# Shaping a minibinder for a Pandoraea membrane protein

The target is a Pandoraea membrane protein, possibly a single domain of it: MEPECEKYVNPTPVAAATSAPVKRITLDASLLFGFNQFALSDLRPEGRAKLDSIAASLGDNVAHGERIKVAGYTDRIGSQAYNQQLSLHRAQTVRDYFASRGIDAHRIDAVGMGSANPVSSECPDGRSTAAVQCLAVDRRVTIETVPVVASQPH

The starting binder has 66 residues: QSDLEELLDFAEALAENPNAKPSDLDPKRLARFEEAAKKSGTGRAYFAYLLTKERFDLQQAEAARQ

The two are predicted to dock like this:
């Protein structure tokens, strides 16, 4: 009869937490920001409601020690330097909102991805109205959980 | 050139050169930029206005200390 146990020199973390599923949520930037959105307090009411729902969903993940990654994205229109700053601003605004709703800010990493990783396809070149509409899906914020690895040094 | 295009060009220049001191940034121009961002209704235009207003506020604070 073969023992089922692995060698104890590499014990299972408390385990199995290393295999927890990753949550991934994508939000259109237009849901979060719009006309008159100059500061955190100016988030659209429907955007705040959506973020509150997400924050409630993420509370258990953070309570179990997981981290949250918030990544901002732009479409390709405009300069790289501008798009980097815009995408970072979007991510930071979402992080700051989650912190205001009680999620530990030290558990939230906000990153700006600029125009990286487009999800749109076959859009017209340039910045015509048709191109801007076609590129809308690239203007987004993603929120994902980062599972705890139990043997990971601090 | 529309006010929106002017705003976006201005904000992109500021992002490229954060220490730039544009000589023509005054309250009337800033108000036109705000209205253009409102009419656009996009986060891109909103952020362009935010960068421009931040630069305007810095210039005003520096002028007030003299």
């Amino acid at each position: 009869m073969e023992p089922e146990c692995e060698k104890y020199v590499n014990p299972t973390p408390v385990a199995a937490a290393t295999s927890a599923p990753v949550k991934r949520i994508t939000l259109d930037a237009s849901l979060l920001f719009g006309f008159n959105q100059f500061a955190l307090s100016d988030l659209r009411p429907e955007g705040r409601a959506k973020l509150d729902s997400i924050a409630a969903s993420l509370g258990d993940n953070v309570a179990h020690g997981e981290r949250i990654k918030v990544a901002g994205y732009t479409d390709r229109i405009g300069s790289q330097a501008y798009n980097q700053q815009l995408s970072l601003h979007r991510a930071q605004t979402v992080r700051d909102y989650f912190a205001s709703r009680g999620i530990d800010a030290h558990r939230i990493d906000a990153v700006g991805m600029g125009s990286a990783n487009p999800v749109s396809s076959e859009c017209p070149d340039g910045r015509s109205t048709a191109a801007v509409q076609c590129l809308a899906v690239d203007r987004r914020v993603t929120i994902e959980t980062v599972p705890v690895v139990a043997s990971q040094p601090h | 050139q529309s006010d929106l295009e002017e705003l976006l060009d201005f904000a992109e220049a500021l992002a490229e050169n954060p220490n730039a001191k544009p000589s023509d940034l005054d309250p009337k121009r800033l108000a036109r930029f705000e209205e253009a961002a409102k009419k656009s209704g996009t986060g891109r235009a909103y952020f362009a206005y935010l960068l421009t207003k931040e630069r305007f506020d810095l210039q005003q604070a520096e002028a007030a200390r003299q």

The site combines a target helix bearing Y82, L86 and R90 with loops around F35 and I77. All effects on binding are estimated from computed structures, and none has been tested experimentally. Each design is made from and compared with the baseline, the best design so far.

## Along the target helix and its flanking loops

What does G43A+R44F+L51Y do, when binder G43 grazes target L86 and R90, R44 hydrogen-bonds to target I77, Y82 and N83, and L51 rests against that tyrosine?

It brings a predicted loss, with no reliable placement of the binder. Phenylalanine cannot make arginine's side-chain hydrogen bonds, which may contribute.

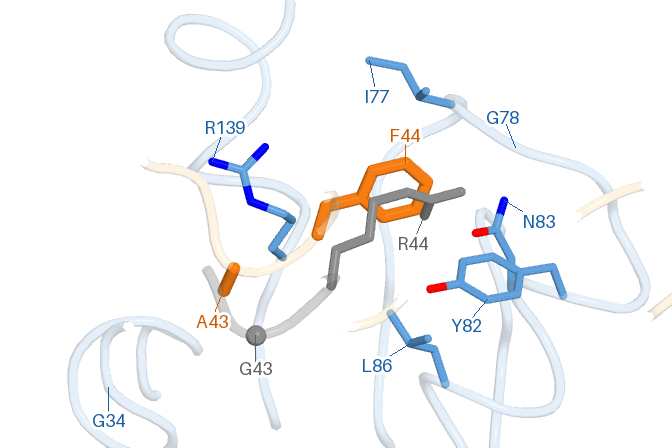
R44F and G43A near target I77, Y82 and L86, with old side chains gray, new ones orange and target residues blue. These views use one predicted model apiece and draw its polar contacts as dashes; the description keeps to bonds found in a majority of the models.

How does A15N+E16M+E34A fare, given that binder A15 nestles against target A81 and Y82, while E16 and E34 only brush target A81 and F38, respectively?

The predicted loss is large and the binding geometry uncertain. Asparagine may be too bulky or polar for alanine's spot.

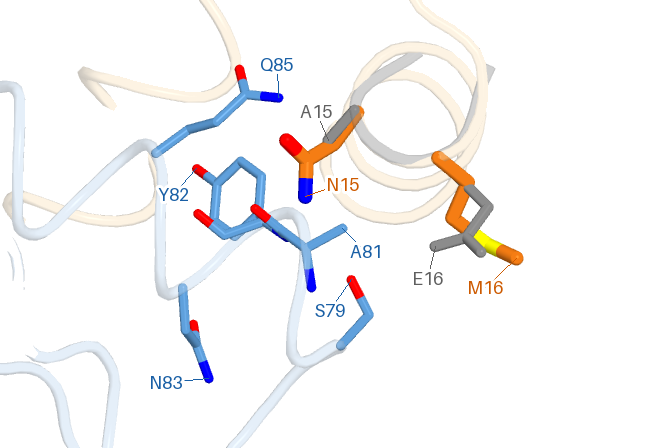
A15N and E16M, overlaid on the earlier pose, near target A81 and Y82.

Binder K38 leans on target F35, and F47 lies against target Y82, Q85, L86 and H89; what follows from K38Y+F47I?

A large predicted loss follows, without a dependable pose. Branched isoleucine may cover the helix less well than a flat ring.

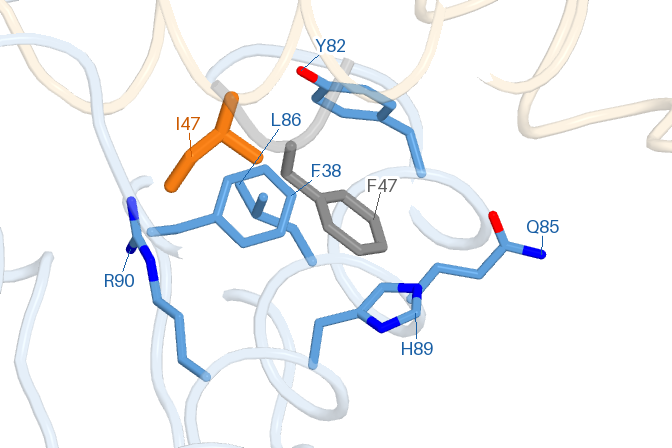
F47I facing target Y82, Q85, L86 and H89.

What about E16Q+R44N+L50F, which alters the hydrogen-bonding arginine along with binder E16, skimming target A81, and L50, skimming target F38 and H89?

This is a predicted loss, and the pose is unresolved. Asparagine is polar but probably too short to reach all of arginine's partners.

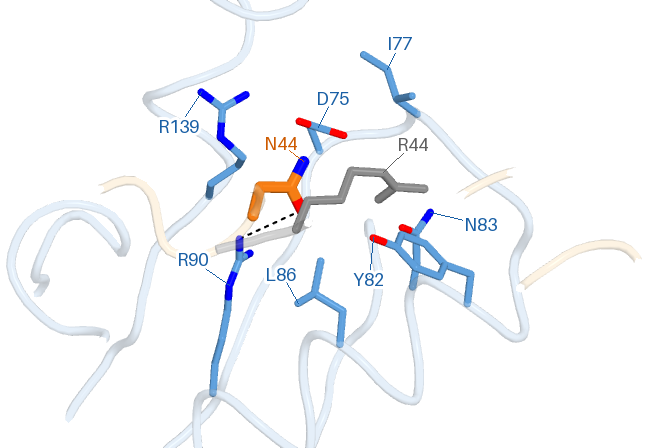
R44N among target I77, Y82 and N83.

Binder R44 hydrogen-bonds to the target backbone at I77, and Y46 does so at Q37 and F38; how does R44Q+Y46K compare?

It shows a large predicted loss. Its contacts are uncertain, but disturbing both attachments could loosen binder helix 3.

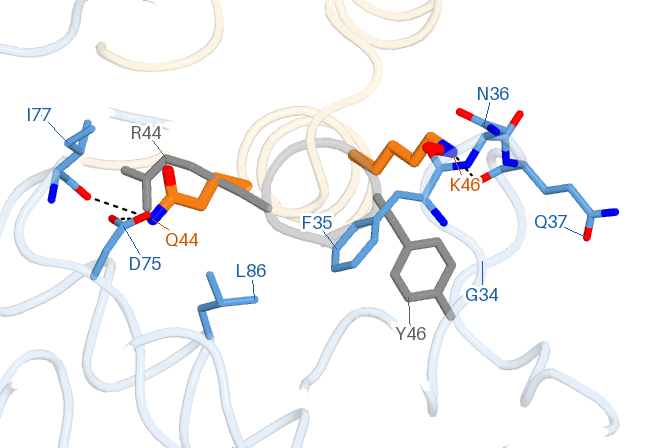
Y46K and R44Q near target N36, Q37 and I77.

What happens with R44E+F47N, where both original binder residues press against target Y82 and L86?

A large loss is predicted, with no settled pose. Reversing a charge and removing a ring plausibly costs both polar and hydrophobic contact.

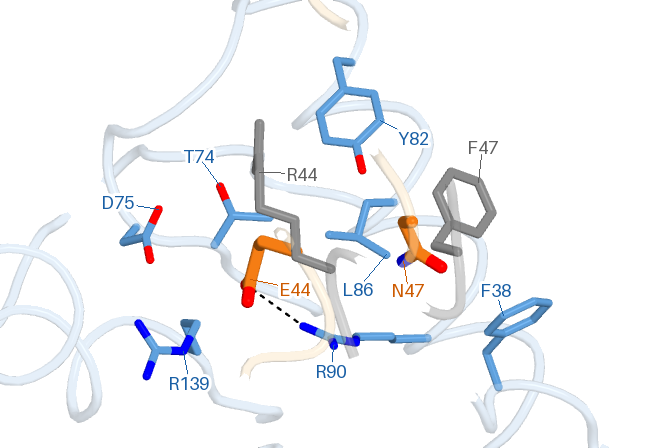
R44E and F47N near target D75, Y82 and L86.

And K38R+K39Y+R44Q, where binder K38 meets target F35, K39 has no steady partner, and R44 bridges target I77 and N83?

The result is a large predicted loss and an unclear placement. Glutamine may lack the reach or charge needed at 44, though its effect is not isolated.

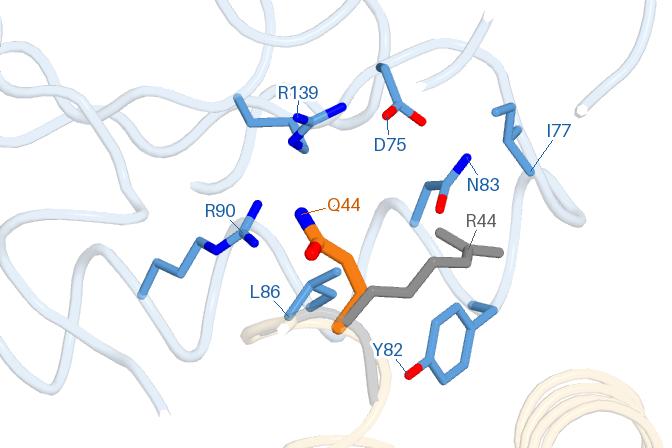
R44Q, overlaid on the earlier pose, near target I77, Y82 and N83.

## Around target S79, F35 and R90

Binder E12 sits against target G78 and Y82, while E16 and E34 hardly reach the target; what does E12Y+E16D+E34Y do?

It yields a large predicted gain and becomes the baseline. Y12 covers target G78, S79 and Y82, D16 hydrogen-bonds to target S79, and Y34 meets target F35. Binder G41 gains a backbone-to-backbone hydrogen bond with that phenylalanine, while binder Y46 loses its bonds to target Q37 and F38. The broad rings and short aspartate probably fit the loops more closely, but the credit belongs to the set.

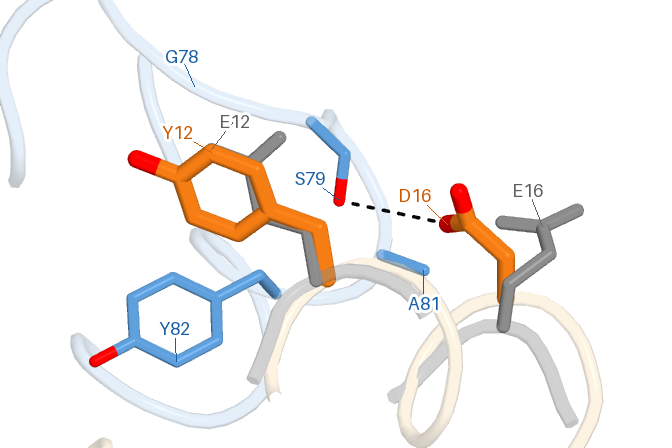
E12Y and E16D beside target G78, S79 and Y82.

What comes of Y12E+G43D+Q59K, with binder Y12 covering target G78, S79 and Y82, G43 grazing target F33, G34, D42 and L86, and Q59 lacking steady contact?

A predicted gain carries all three changes forward. E12 keeps the tyrosine's partners, and K59 finds none. D43 contacts target F33 and forms a salt bridge with target R90, which may outweigh repulsion from the target's nearby D42.

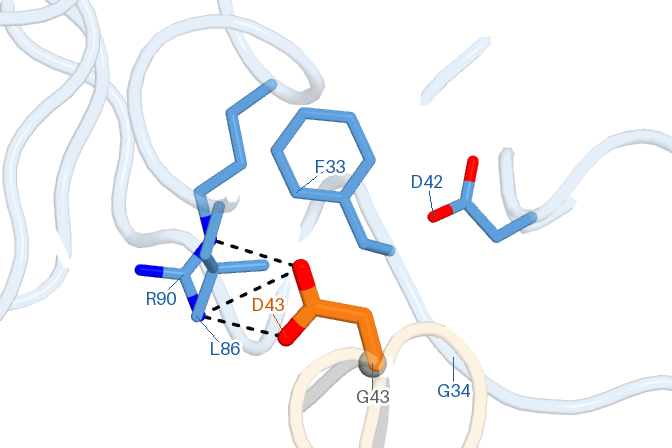
G43D near target F33, D42 and R90.

How does K38L+F47L fare, now that binder K38 touches target F35 and hydrogen-bonds to target Q37, while F47 spans the target helix?

The predicted loss is large. L38 touches target N36 instead, L47 shifts from target Y82 and Q85 toward R90, and binder A48 no longer nestles against target Y82. Leucine cannot supply lysine's hydrogen bond, and hydrophobicity alone may not suffice at 47.

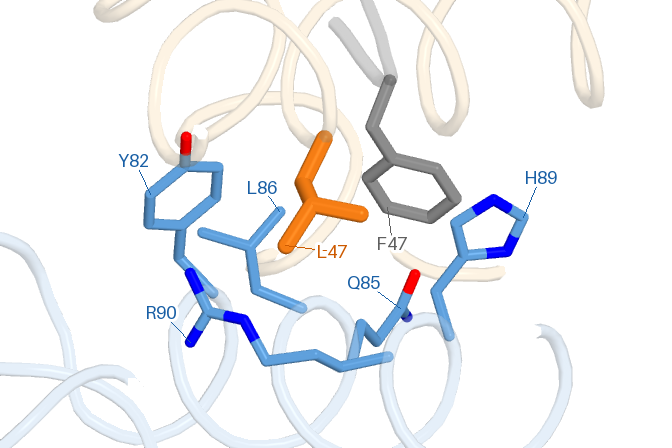
F47L facing target Y82, L86, H89 and R90.

Binder D16 hydrogen-bonds to target S79, and Y46 rests on target F35 and D42; what is the effect of D16E+Y46N?

The pair produces a predicted loss. E16 merely brushes target A81, N46 keeps only target F35, and binder K38 loses its bond to target Q37. Glutamate's extra carbon may misplace the carboxylate, while asparagine offers less surface than tyrosine.

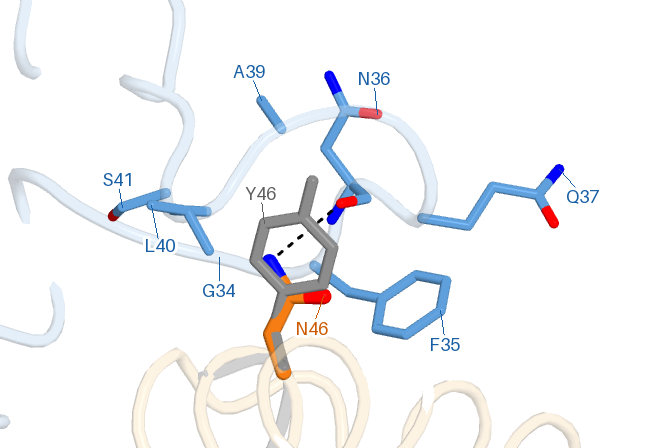
Y46N beside target F35, N36 and Q37.

What about E12K+A15S+G41S, where binder E12 and A15 flank target Y82 and G41 pairs with the backbone of target F35?

It gives a large predicted loss and no trustworthy pose. Contacts cannot explain this, though glycine may allow a loop shape that serine resists.

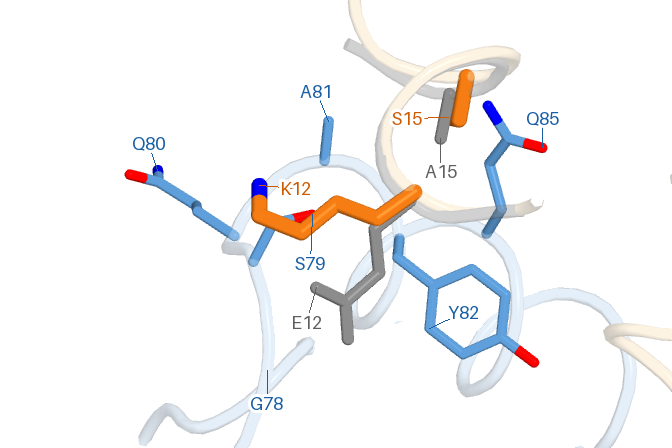
A15S and E12K, overlaid on the earlier pose, near target S79, A81 and Y82.

## Target Y82 and the loop from F33 to D42

Binder N19 has no steady partner, Y34 touches target F35, and R44 engages target I77, Y82, N83 and L86; how does N19K+Y34F+R44H compare?

A large loss is predicted. K19 stays unengaged, F34 touches target F35 and Q37, and binder K38 loses its hydrogen bond. H44 retains only the bond from its own backbone to target Y82, making the missing arginine contacts the likeliest cause.

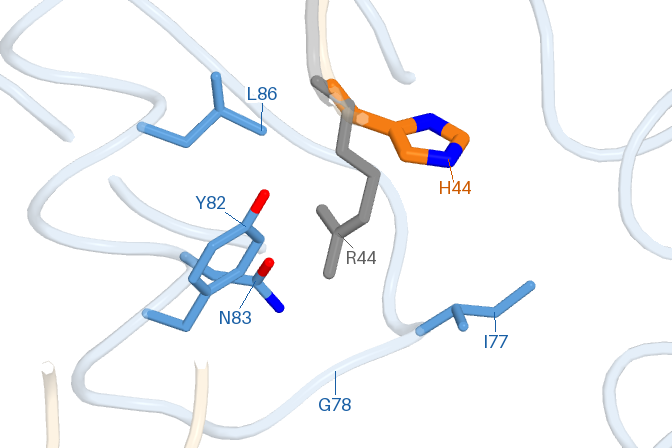
R44H near target I77, Y82 and N83.

What does E12Y+A13W do, when binder E12 meets target G78, S79 and Y82 and A13 makes no lasting contact?

It brings a predicted gain, and both changes join the baseline. Y12 keeps the same partners and W13 has none, but binder R44 gains a salt bridge with target D75, perhaps through a small shift in seating. Since gains accompany the swap at 12 in both directions, tyrosine's own contribution is unclear.

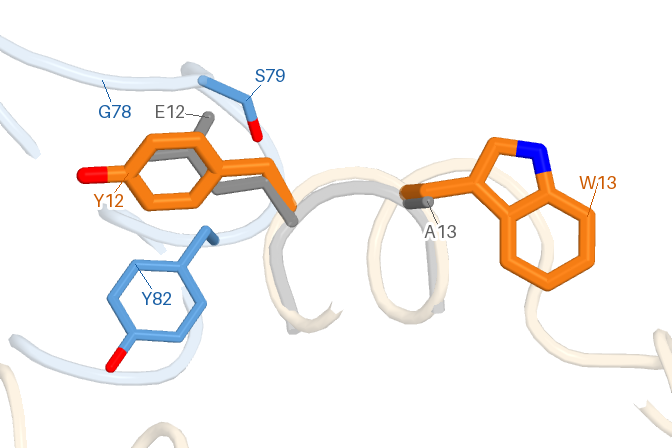
E12Y and A13W with target G78, S79 and Y82.

Binder Y12 and A48 both touch target Y82, and Y46 touches target F35 and D42; what follows from Y12W+Y46N+A48I?

The design suffers a large predicted loss, and its placement is uncertain. Larger side chains may crowd target Y82, and removing the ring at 46 could add to the cost.

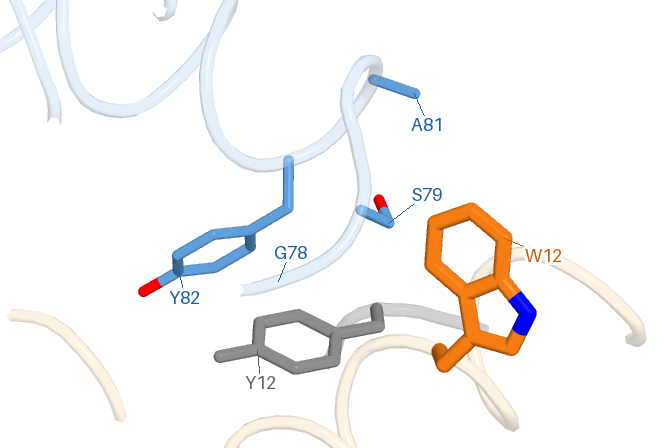
Y12W, overlaid on the earlier pose, near target G78, S79 and Y82.

How does A15F+Y46E fare, with binder A15 against target A81 and Y82, and Y46 against target F35 and D42?

The predicted loss is large. F15 additionally reaches target Q85, while E46 touches target F35, N36 and L40 and hydrogen-bonds to the N36 backbone. Binder K38 loses its bond to target Q37, and binder D43 no longer sits near target D42. The added bulk and negative charge may displace the binder, so new contacts need not mean a better fit.

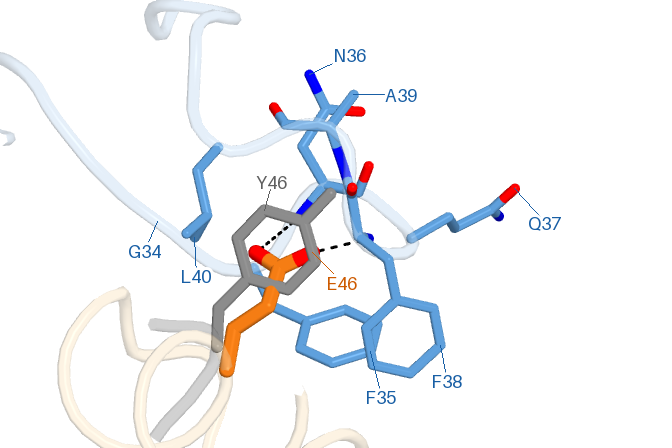
Y46E beside target F35, N36 and L40.

What happens with A37H+R44L+Y46V, where binder A37 and Y46 border target F35 and R44 links target D75, I77 and N83?

The outcome is a large predicted loss with no reliable pose. Leucine cannot reproduce arginine's polar links, and the other changes may spoil the fit around target F35.

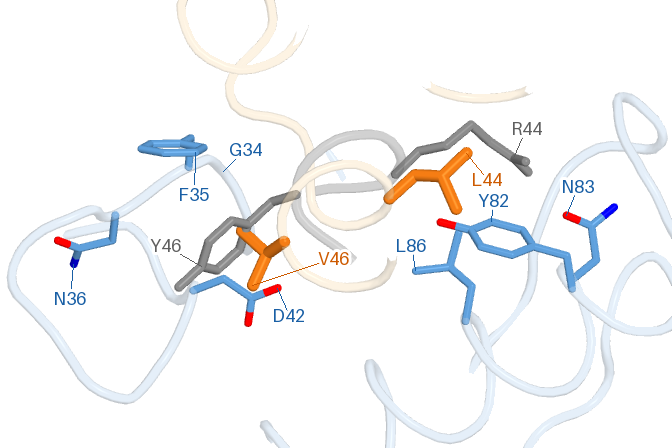
R44L and Y46V, overlaid on the earlier pose, near target F35, Y82 and N83.

Binder D43 forms a salt bridge with target R90, and Y46 leans on target F35 and D42; what does D43E+Y46N do?

It causes a large predicted loss, although E43 keeps the bridge. Binder N46 and L50 now touch target L40, while binder D16, K38 and G41 lose their hydrogen bonds. A longer acid and a smaller residue at 46 may together shift the binder along the loops.

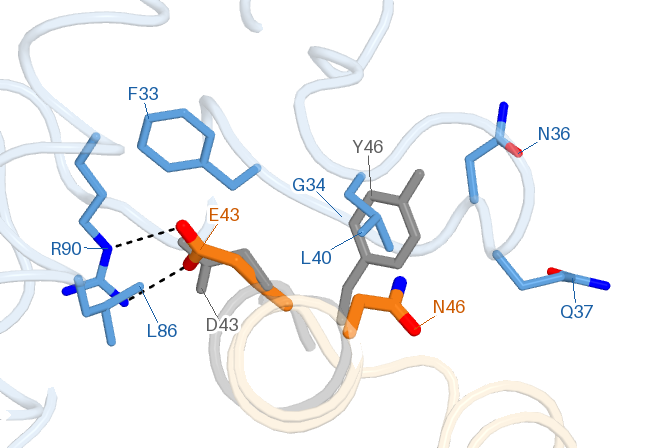
D43E and Y46N near target F33, L40 and R90.

## The whole interface

The best design, a large predicted gain over the start, carries E12Y+A13W+E16D+E34Y+G43D+Q59K: QSDLEELLDFAYWLADNPNAKPSDLDPKRLARFYEAAKKSGTDRAYFAYLLTKERFDLKQAEAARQ

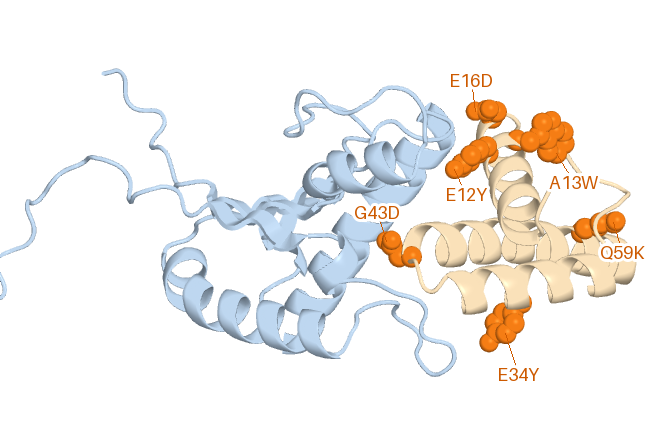
The final complex, with the target pale blue, the binder pale orange and side chains that differ from the start as orange spheres.

The predictions favor a binder that surrounds target Y82 and F35, although every design combines changes, so individual preferences are inferences. Around target Y82, they favor small alanines at binder positions 11, 15 and 48, hydrophobic F47 and L51, and tyrosine or glutamate at 12. Around target F35, they favor binder Y34 and Y46 as aromatic surfaces, a small A37, a long K38 that also reaches target Q37, and G41 for backbone pairing.

Length appears to matter for the polar anchors: arginine at 44 reaches target D75, I77 and N83, while short aspartates at 16 and 43 meet target S79 and R90, respectively. Binder W13 and K59 have no evident contact role. The predictions disfavor designs that replace binder R44, remove the rings at 46 or 47, enlarge the alanines beside target Y82, or lengthen either aspartate.